Designing an antibody Fv against a BetR domain protein

The target is a BetR domain protein from Bacillota, and the sequence used may be just one domain of it.

Target sequence: MDSQALKVELLTKRKKAGDISDALGISKSAFYRKLKGETAFTQVEIVKIREILGITNERMIEIFFNEEVS

Starting antibody: VH: QVQLQESGPGLVKPSETLSLTCSVSGGFISRDLWTWIRQPPGKGLEWVGYITLSGSTNYNPSLKSRITISVAPSKNHFSLELTSMTAADTAVYYCARAFGEGSPTLLYWGQGTLVTVSS VL: DIVMTQSPVSLPVTPGEPASISCNSSQSLLDSDGRDLLDWYLQKPGQSPKLMIYLGDDQFFGVPDRFSGSGSGTDFTLKISRVEAEDVGVYYCMQALQYPVTFGPGTRVDIK

The site is mostly helical and includes a positively charged loop, Arg14 to Lys16. Numbering runs sequentially along each chain, with no antibody scheme. Antibody residues are marked heavy-chain or light-chain; all others belong to the target.

Every structure here, and every gain or loss in binding, comes from computation rather than measurement. Each round alters the best design so far, called the template.

1. Problem: What do light-chain R35T, D58Y and F61L do? In that chain, Arg35 hydrogen-bonds to the target's Arg14 backbone, Asp58 salt-bridges to Lys28, and Phe61 rests on Lys7, Leu35 and Lys36. Solution: The variant comes out far behind in the prediction, with no reliable binding pose. Losing a charge pair and an aromatic ring together may be too costly.

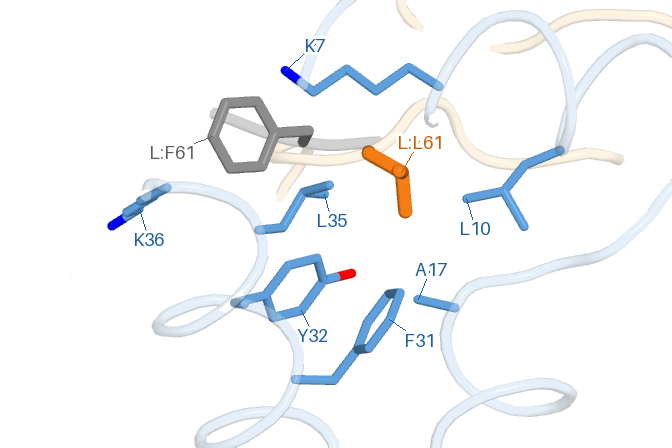
Light-chain F61L, with the old side chain in gray, the new in orange, and target residues including Lys7, Leu35 and Lys36 in blue. Only one of the repeated predictions is pictured each time, with dashes for its possible hydrogen bonds; some don't hold up in repeat predictions, and the text doesn't count them.

2. Problem: How do heavy-chain G100Q and light-chain Q59F fare? The glycine grazes Leu11 and Thr12, while the glutamine's backbone hydrogen-bonds to Tyr32. Solution: They badly underperform in silico, leaving the pose uncertain. The heavy-chain loop may need glycine's small size or flexibility.

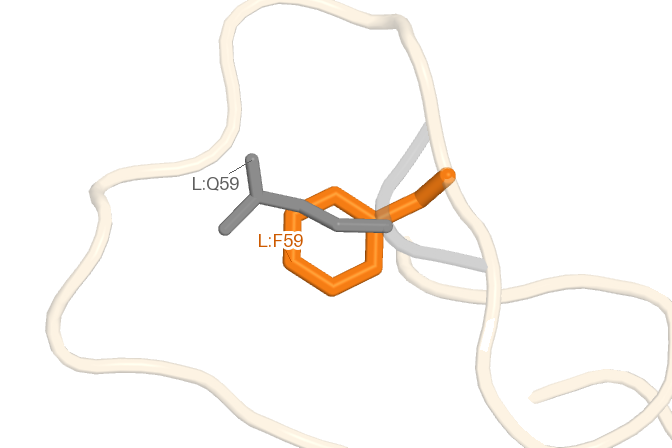
Light-chain Q59F laid onto the template's pose, with no target residue near enough to draw.

3. Problem: What about heavy-chain Y108A with light-chain R35K? The tyrosine hydrogen-bonds to Gln4, and the arginine lies against Arg14. Solution: Predicted binding is sharply reduced, and no dependable pose emerges. Alanine has no hydroxyl to offer, and lysine keeps arginine's charge without its flat, hydrogen-bonding tip.

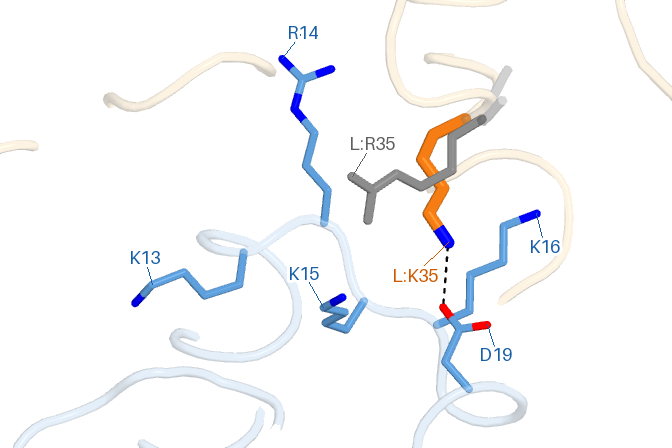
Light-chain R35K near target Arg14, Lys16 and Asp19.

4. Problem: What follows from heavy-chain S103I plus light-chain D33E and D57L? The serine hydrogen-bonds to Arg14. Light-chain Asp33 has no steady contact, and Asp57 in that chain pairs with Lys16. Solution: This is a far poorer predicted binder that cannot be placed with confidence. Leucine cannot form the salt bridge, and isoleucine may crowd Arg14.

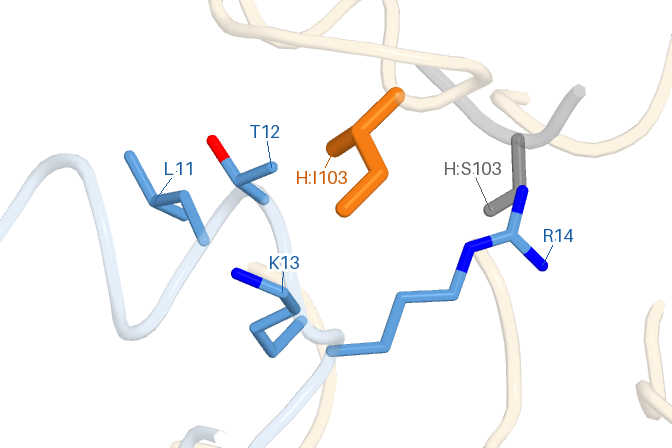
Heavy-chain S103I near target Leu11 and Arg14.

5. Problem: What happens with heavy-chain F99W and Y108S and light-chain Y54W? The phenylalanine covers Val8 and Leu11, the heavy-chain tyrosine bonds to Gln4, and the light-chain tyrosine contacts Leu11 and Lys15. Solution: The set is predicted to impair binding severely, and the pose is unresolved. Tryptophans may be too bulky around Leu11.

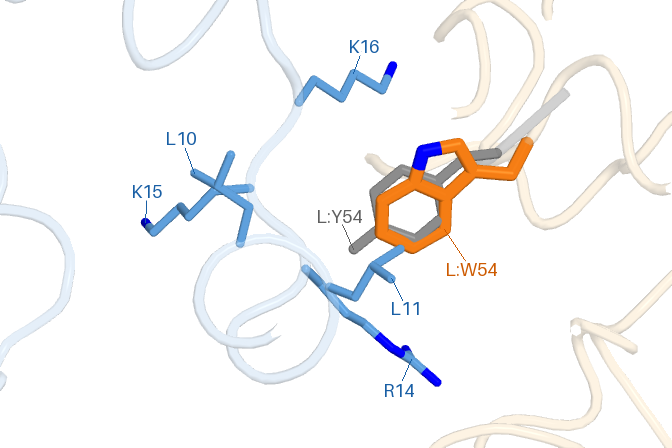
Light-chain Y54W near target Leu11, Arg14 and Lys15.

6. Problem: How does the template take heavy-chain Y108R and light-chain D33P? The tyrosine bonds to Gln4; the aspartate has no lasting target contact. Solution: It falls far behind in the prediction, without a trustworthy pose. Arginine adds positive charge facing a basic site, and proline could distort the light-chain loop.

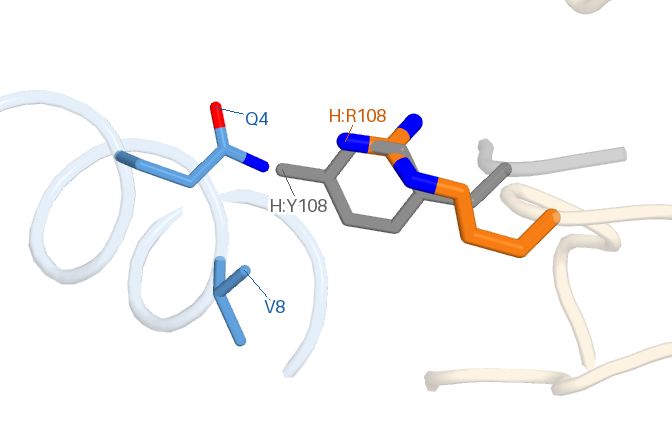
Heavy-chain Y108R near target Gln4 and Val8.

7. Problem: What is the effect of heavy-chain L107K and light-chain Y54T? Both original residues sit against Leu11. Solution: Predicted binding drops steeply, and no pose is convincing. A charged lysine and a short threonine probably make poor cover for that hydrophobic side chain.

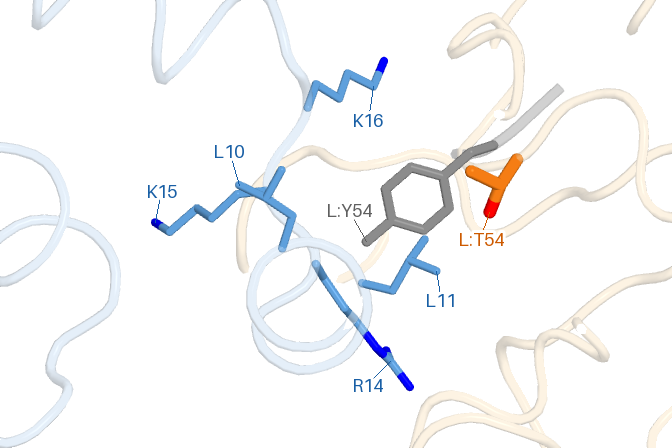
Light-chain Y54T near target Leu10, Leu11 and Lys15.

8. Problem: Where do heavy-chain F99L and S103Y with light-chain R35L lead? The phenylalanine contacts Val8 and Leu11, while the serine and arginine both hydrogen-bond to Arg14. Solution: The variant underperforms in silico, and its placement is doubtful. The replacements may disrupt the polar grip on Arg14.

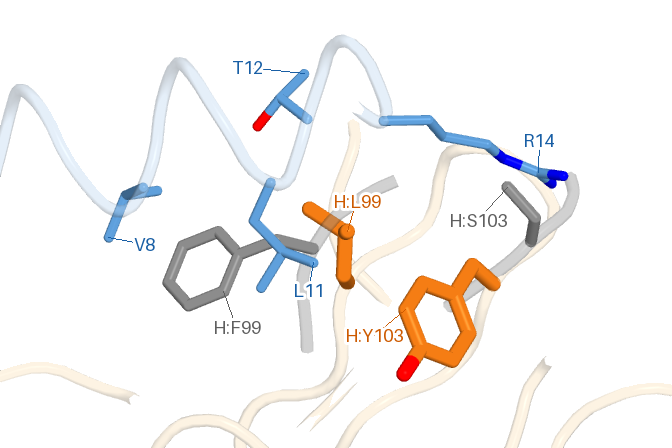
Heavy-chain F99L and S103Y near target Val8, Leu11 and Arg14.

9. Problem: What if heavy-chain F99L and light-chain R35L come with light-chain D31P instead? The first two again replace partners of Val8, Leu11 and Arg14; the aspartate makes no steady contact. Solution: The result is a much poorer predicted binder than the template, again lacking a reliable pose. The shared leucine changes are suspects, though neither is tested alone.

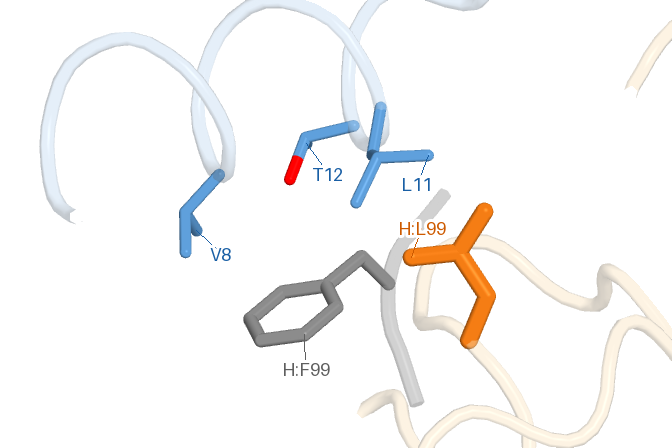
Heavy-chain F99L near target Val8, Leu11 and Thr12.

10. Problem: What comes of light-chain D31S, L55Y and D58G? In that chain, Asp31 has no stable contact, Leu55 lies on Arg14 and Lys16, and Asp58 engages Lys16, Lys28 and the Ala17 backbone. Solution: Predicted binding is greatly reduced, with no clear pose. Glycine gives up the acid that plausibly anchors this loop.

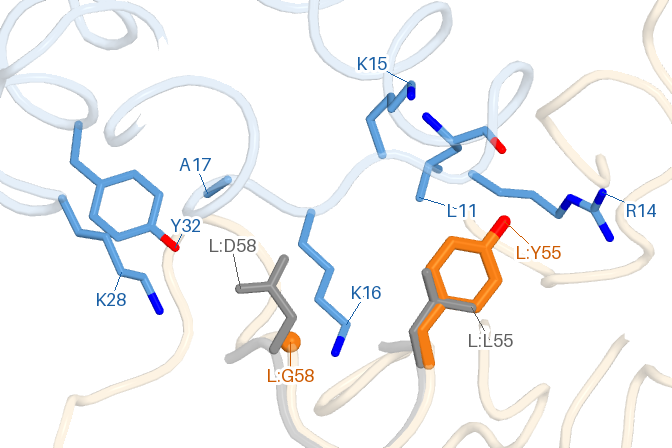
Light-chain L55Y and D58G laid onto the template's pose, near target Arg14, Lys16, Ala17 and Lys28.

11. Problem: How do heavy-chain F99Y and light-chain L30V and V101L perform? The phenylalanine covers Val8 and Leu11; neither light-chain residue steadily touches the target. Solution: The variant comes out ahead in the prediction and becomes the template. The tyrosine keeps those contacts, the other new residues make no steady ones, and light-chain Phe60 now reaches Lys7. A single aromatic ring seems to fit here, but the contacts don't show which change helps.

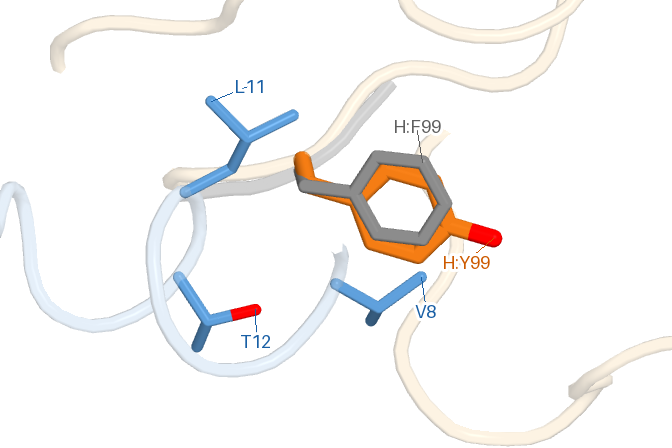
Heavy-chain F99Y near target Val8, Leu11 and Thr12.

12. Problem: What do heavy-chain L107E and light-chain R35K and Y54F bring? The leucine and tyrosine contact Leu11. The arginine bonds to the Arg14 backbone and, in this template, pairs with Asp19 while lying near the like-charged Lys16. Solution: They are predicted to impair binding heavily, and the pose becomes uncertain. Like the earlier lysine, glutamate puts a charge beside Leu11, a likely cost.

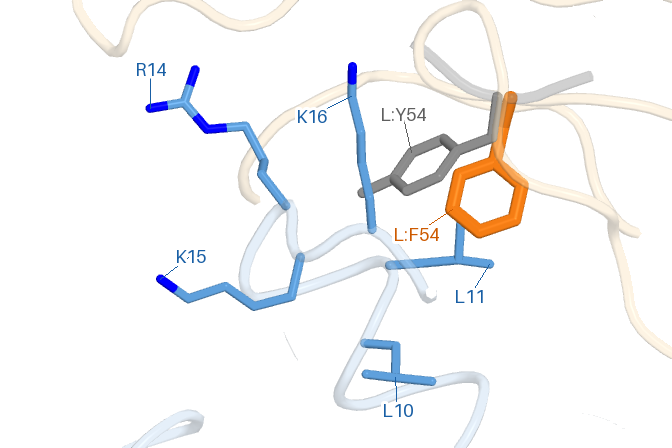
Light-chain Y54F near target Leu11, Arg14 and Lys16.

13. Problem: What happens with heavy-chain S103A and light-chain D33N? The serine hydrogen-bonds to Arg14, and the aspartate has no steady partner on the target. Solution: Predicted binding is improved, and both changes enter the template. The alanine bonds to Arg14 through its backbone, while the asparagine stays free of lasting contact. Heavy-chain Glu101 gains a backbone bond with Thr12, and light-chain Phe61 meets Tyr32. Given the isoleucine and tyrosine variants, small size may matter more than serine's hydroxyl.

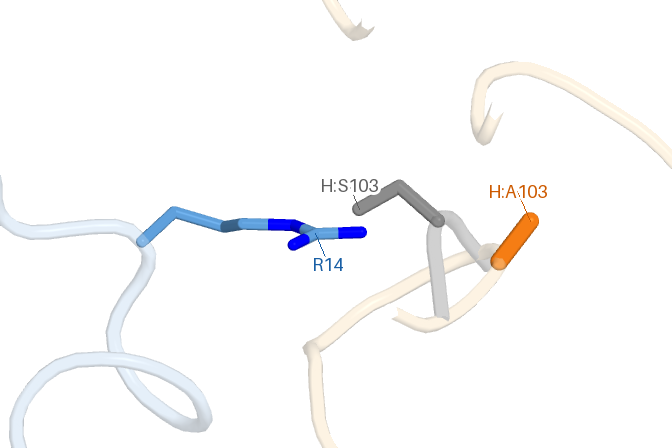
Heavy-chain S103A beside target Arg14.

14. Problem: How do heavy-chain G100L and Y108I and light-chain D58M fare? The glycine skims Leu11, Thr12 and Arg14, the tyrosine bonds to Gln4, and the aspartate holds Lys16, Ala17 and Lys28. Solution: The variant strongly underperforms in silico and adopts a different pose. The leucine makes no steady contact, the isoleucine only brushes Gln4, and the methionine lies on Arg14. Losing polar anchors probably lets the antibody shift.

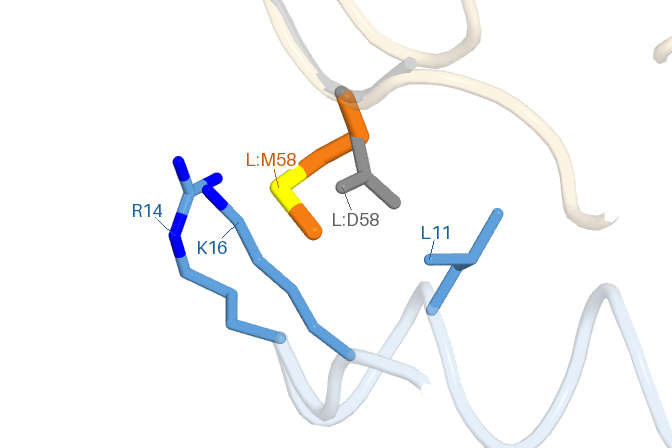
Light-chain D58M near target Leu11, Arg14 and Lys16, with the old binder laid onto the new pose.

15. Problem: What about heavy-chain R31S, E101P and G102P? The arginine contacts Val8 and Thr12 and pairs with Glu9, but sits near the like-charged Arg59. The glutamate touches Thr12 and Lys13; the glycine has no steady contact. Solution: This trio outperforms the template in silico and is kept. The serine hydrogen-bonds to Thr12, and heavy-chain Pro101 rests on Arg14 and bonds to it through the backbone. The second proline has no steady contact. Heavy-chain Leu107 gains Lys7 and Val8, and heavy-chain Tyr108 bonds to the Gln4 backbone. Less charge repulsion and a stiffer loop could both contribute.

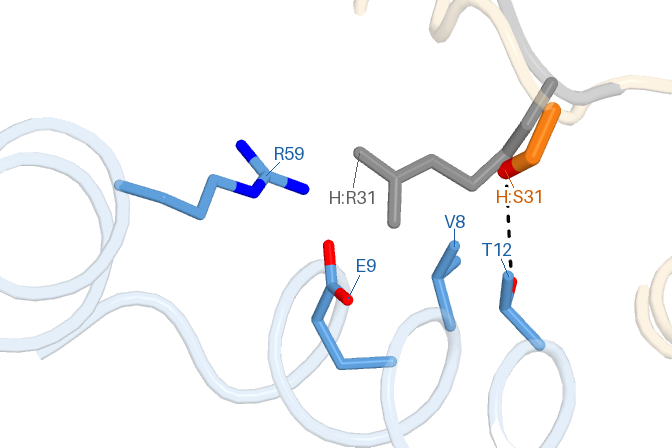
Heavy-chain R31S near target Val8, Glu9, Thr12 and Arg59.

The best design carries heavy-chain R31S, F99Y, E101P, G102P and S103A, and light-chain L30V, D33N and V101L. It is a far better predicted binder than the start, with a confidently modelled interface.

Final antibody: VH: QVQLQESGPGLVKPSETLSLTCSVSGGFISSDLWTWIRQPPGKGLEWVGYITLSGSTNYNPSLKSRITISVAPSKNHFSLELTSMTAADTAVYYCARAYGPPAPTLLYWGQGTLVTVSS VL: DIVMTQSPVSLPVTPGEPASISCNSSQSLVDSNGRDLLDWYLQKPGQSPKLMIYLGDDQFFGVPDRFSGSGSGTDFTLKISRVEAEDVGVYYCMQALQYPLTFGPGTRVDIK

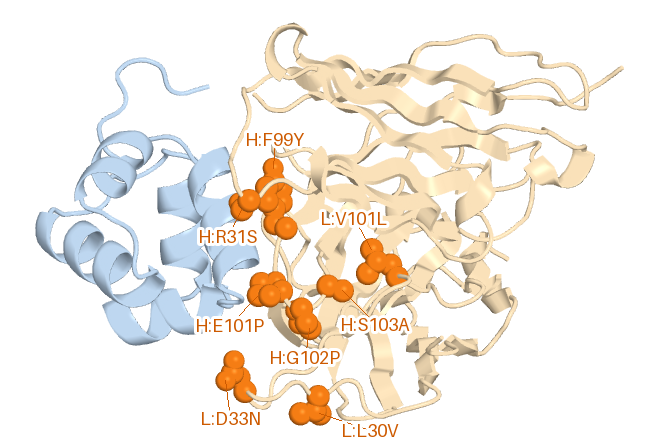
The final complex, with the target in pale blue, the antibody in pale orange and changed side chains as orange spheres.

So what does this target want? Changes always came in groups, so advice on single positions is inference. The predictions favor hydrophobic cover for Val8 and Leu11, supplied by heavy-chain Tyr99 and Leu107, with light-chain Tyr54 and Phe60 also on Leu11. Heavy-chain Tyr108 offers Gln4 a ring and a hydrogen bond, heavy-chain Ser31 gives Thr12 a small polar partner, and light-chain Phe61 spans Lys7, Tyr32, Leu35 and Lys36.

Around Arg14, they favor a compact heavy-chain loop with Gly100, Pro101 and Ala103, alongside light-chain Arg35 and Leu55. The acidic light-chain Asp57 and Asp58 complement Lys16 and Lys28. They disfavor removing those acids, placing charges or tryptophans beside Leu11, enlarging heavy-chain positions 100 and 103, and replacing heavy-chain Tyr108 or light-chain Arg35 and Tyr54.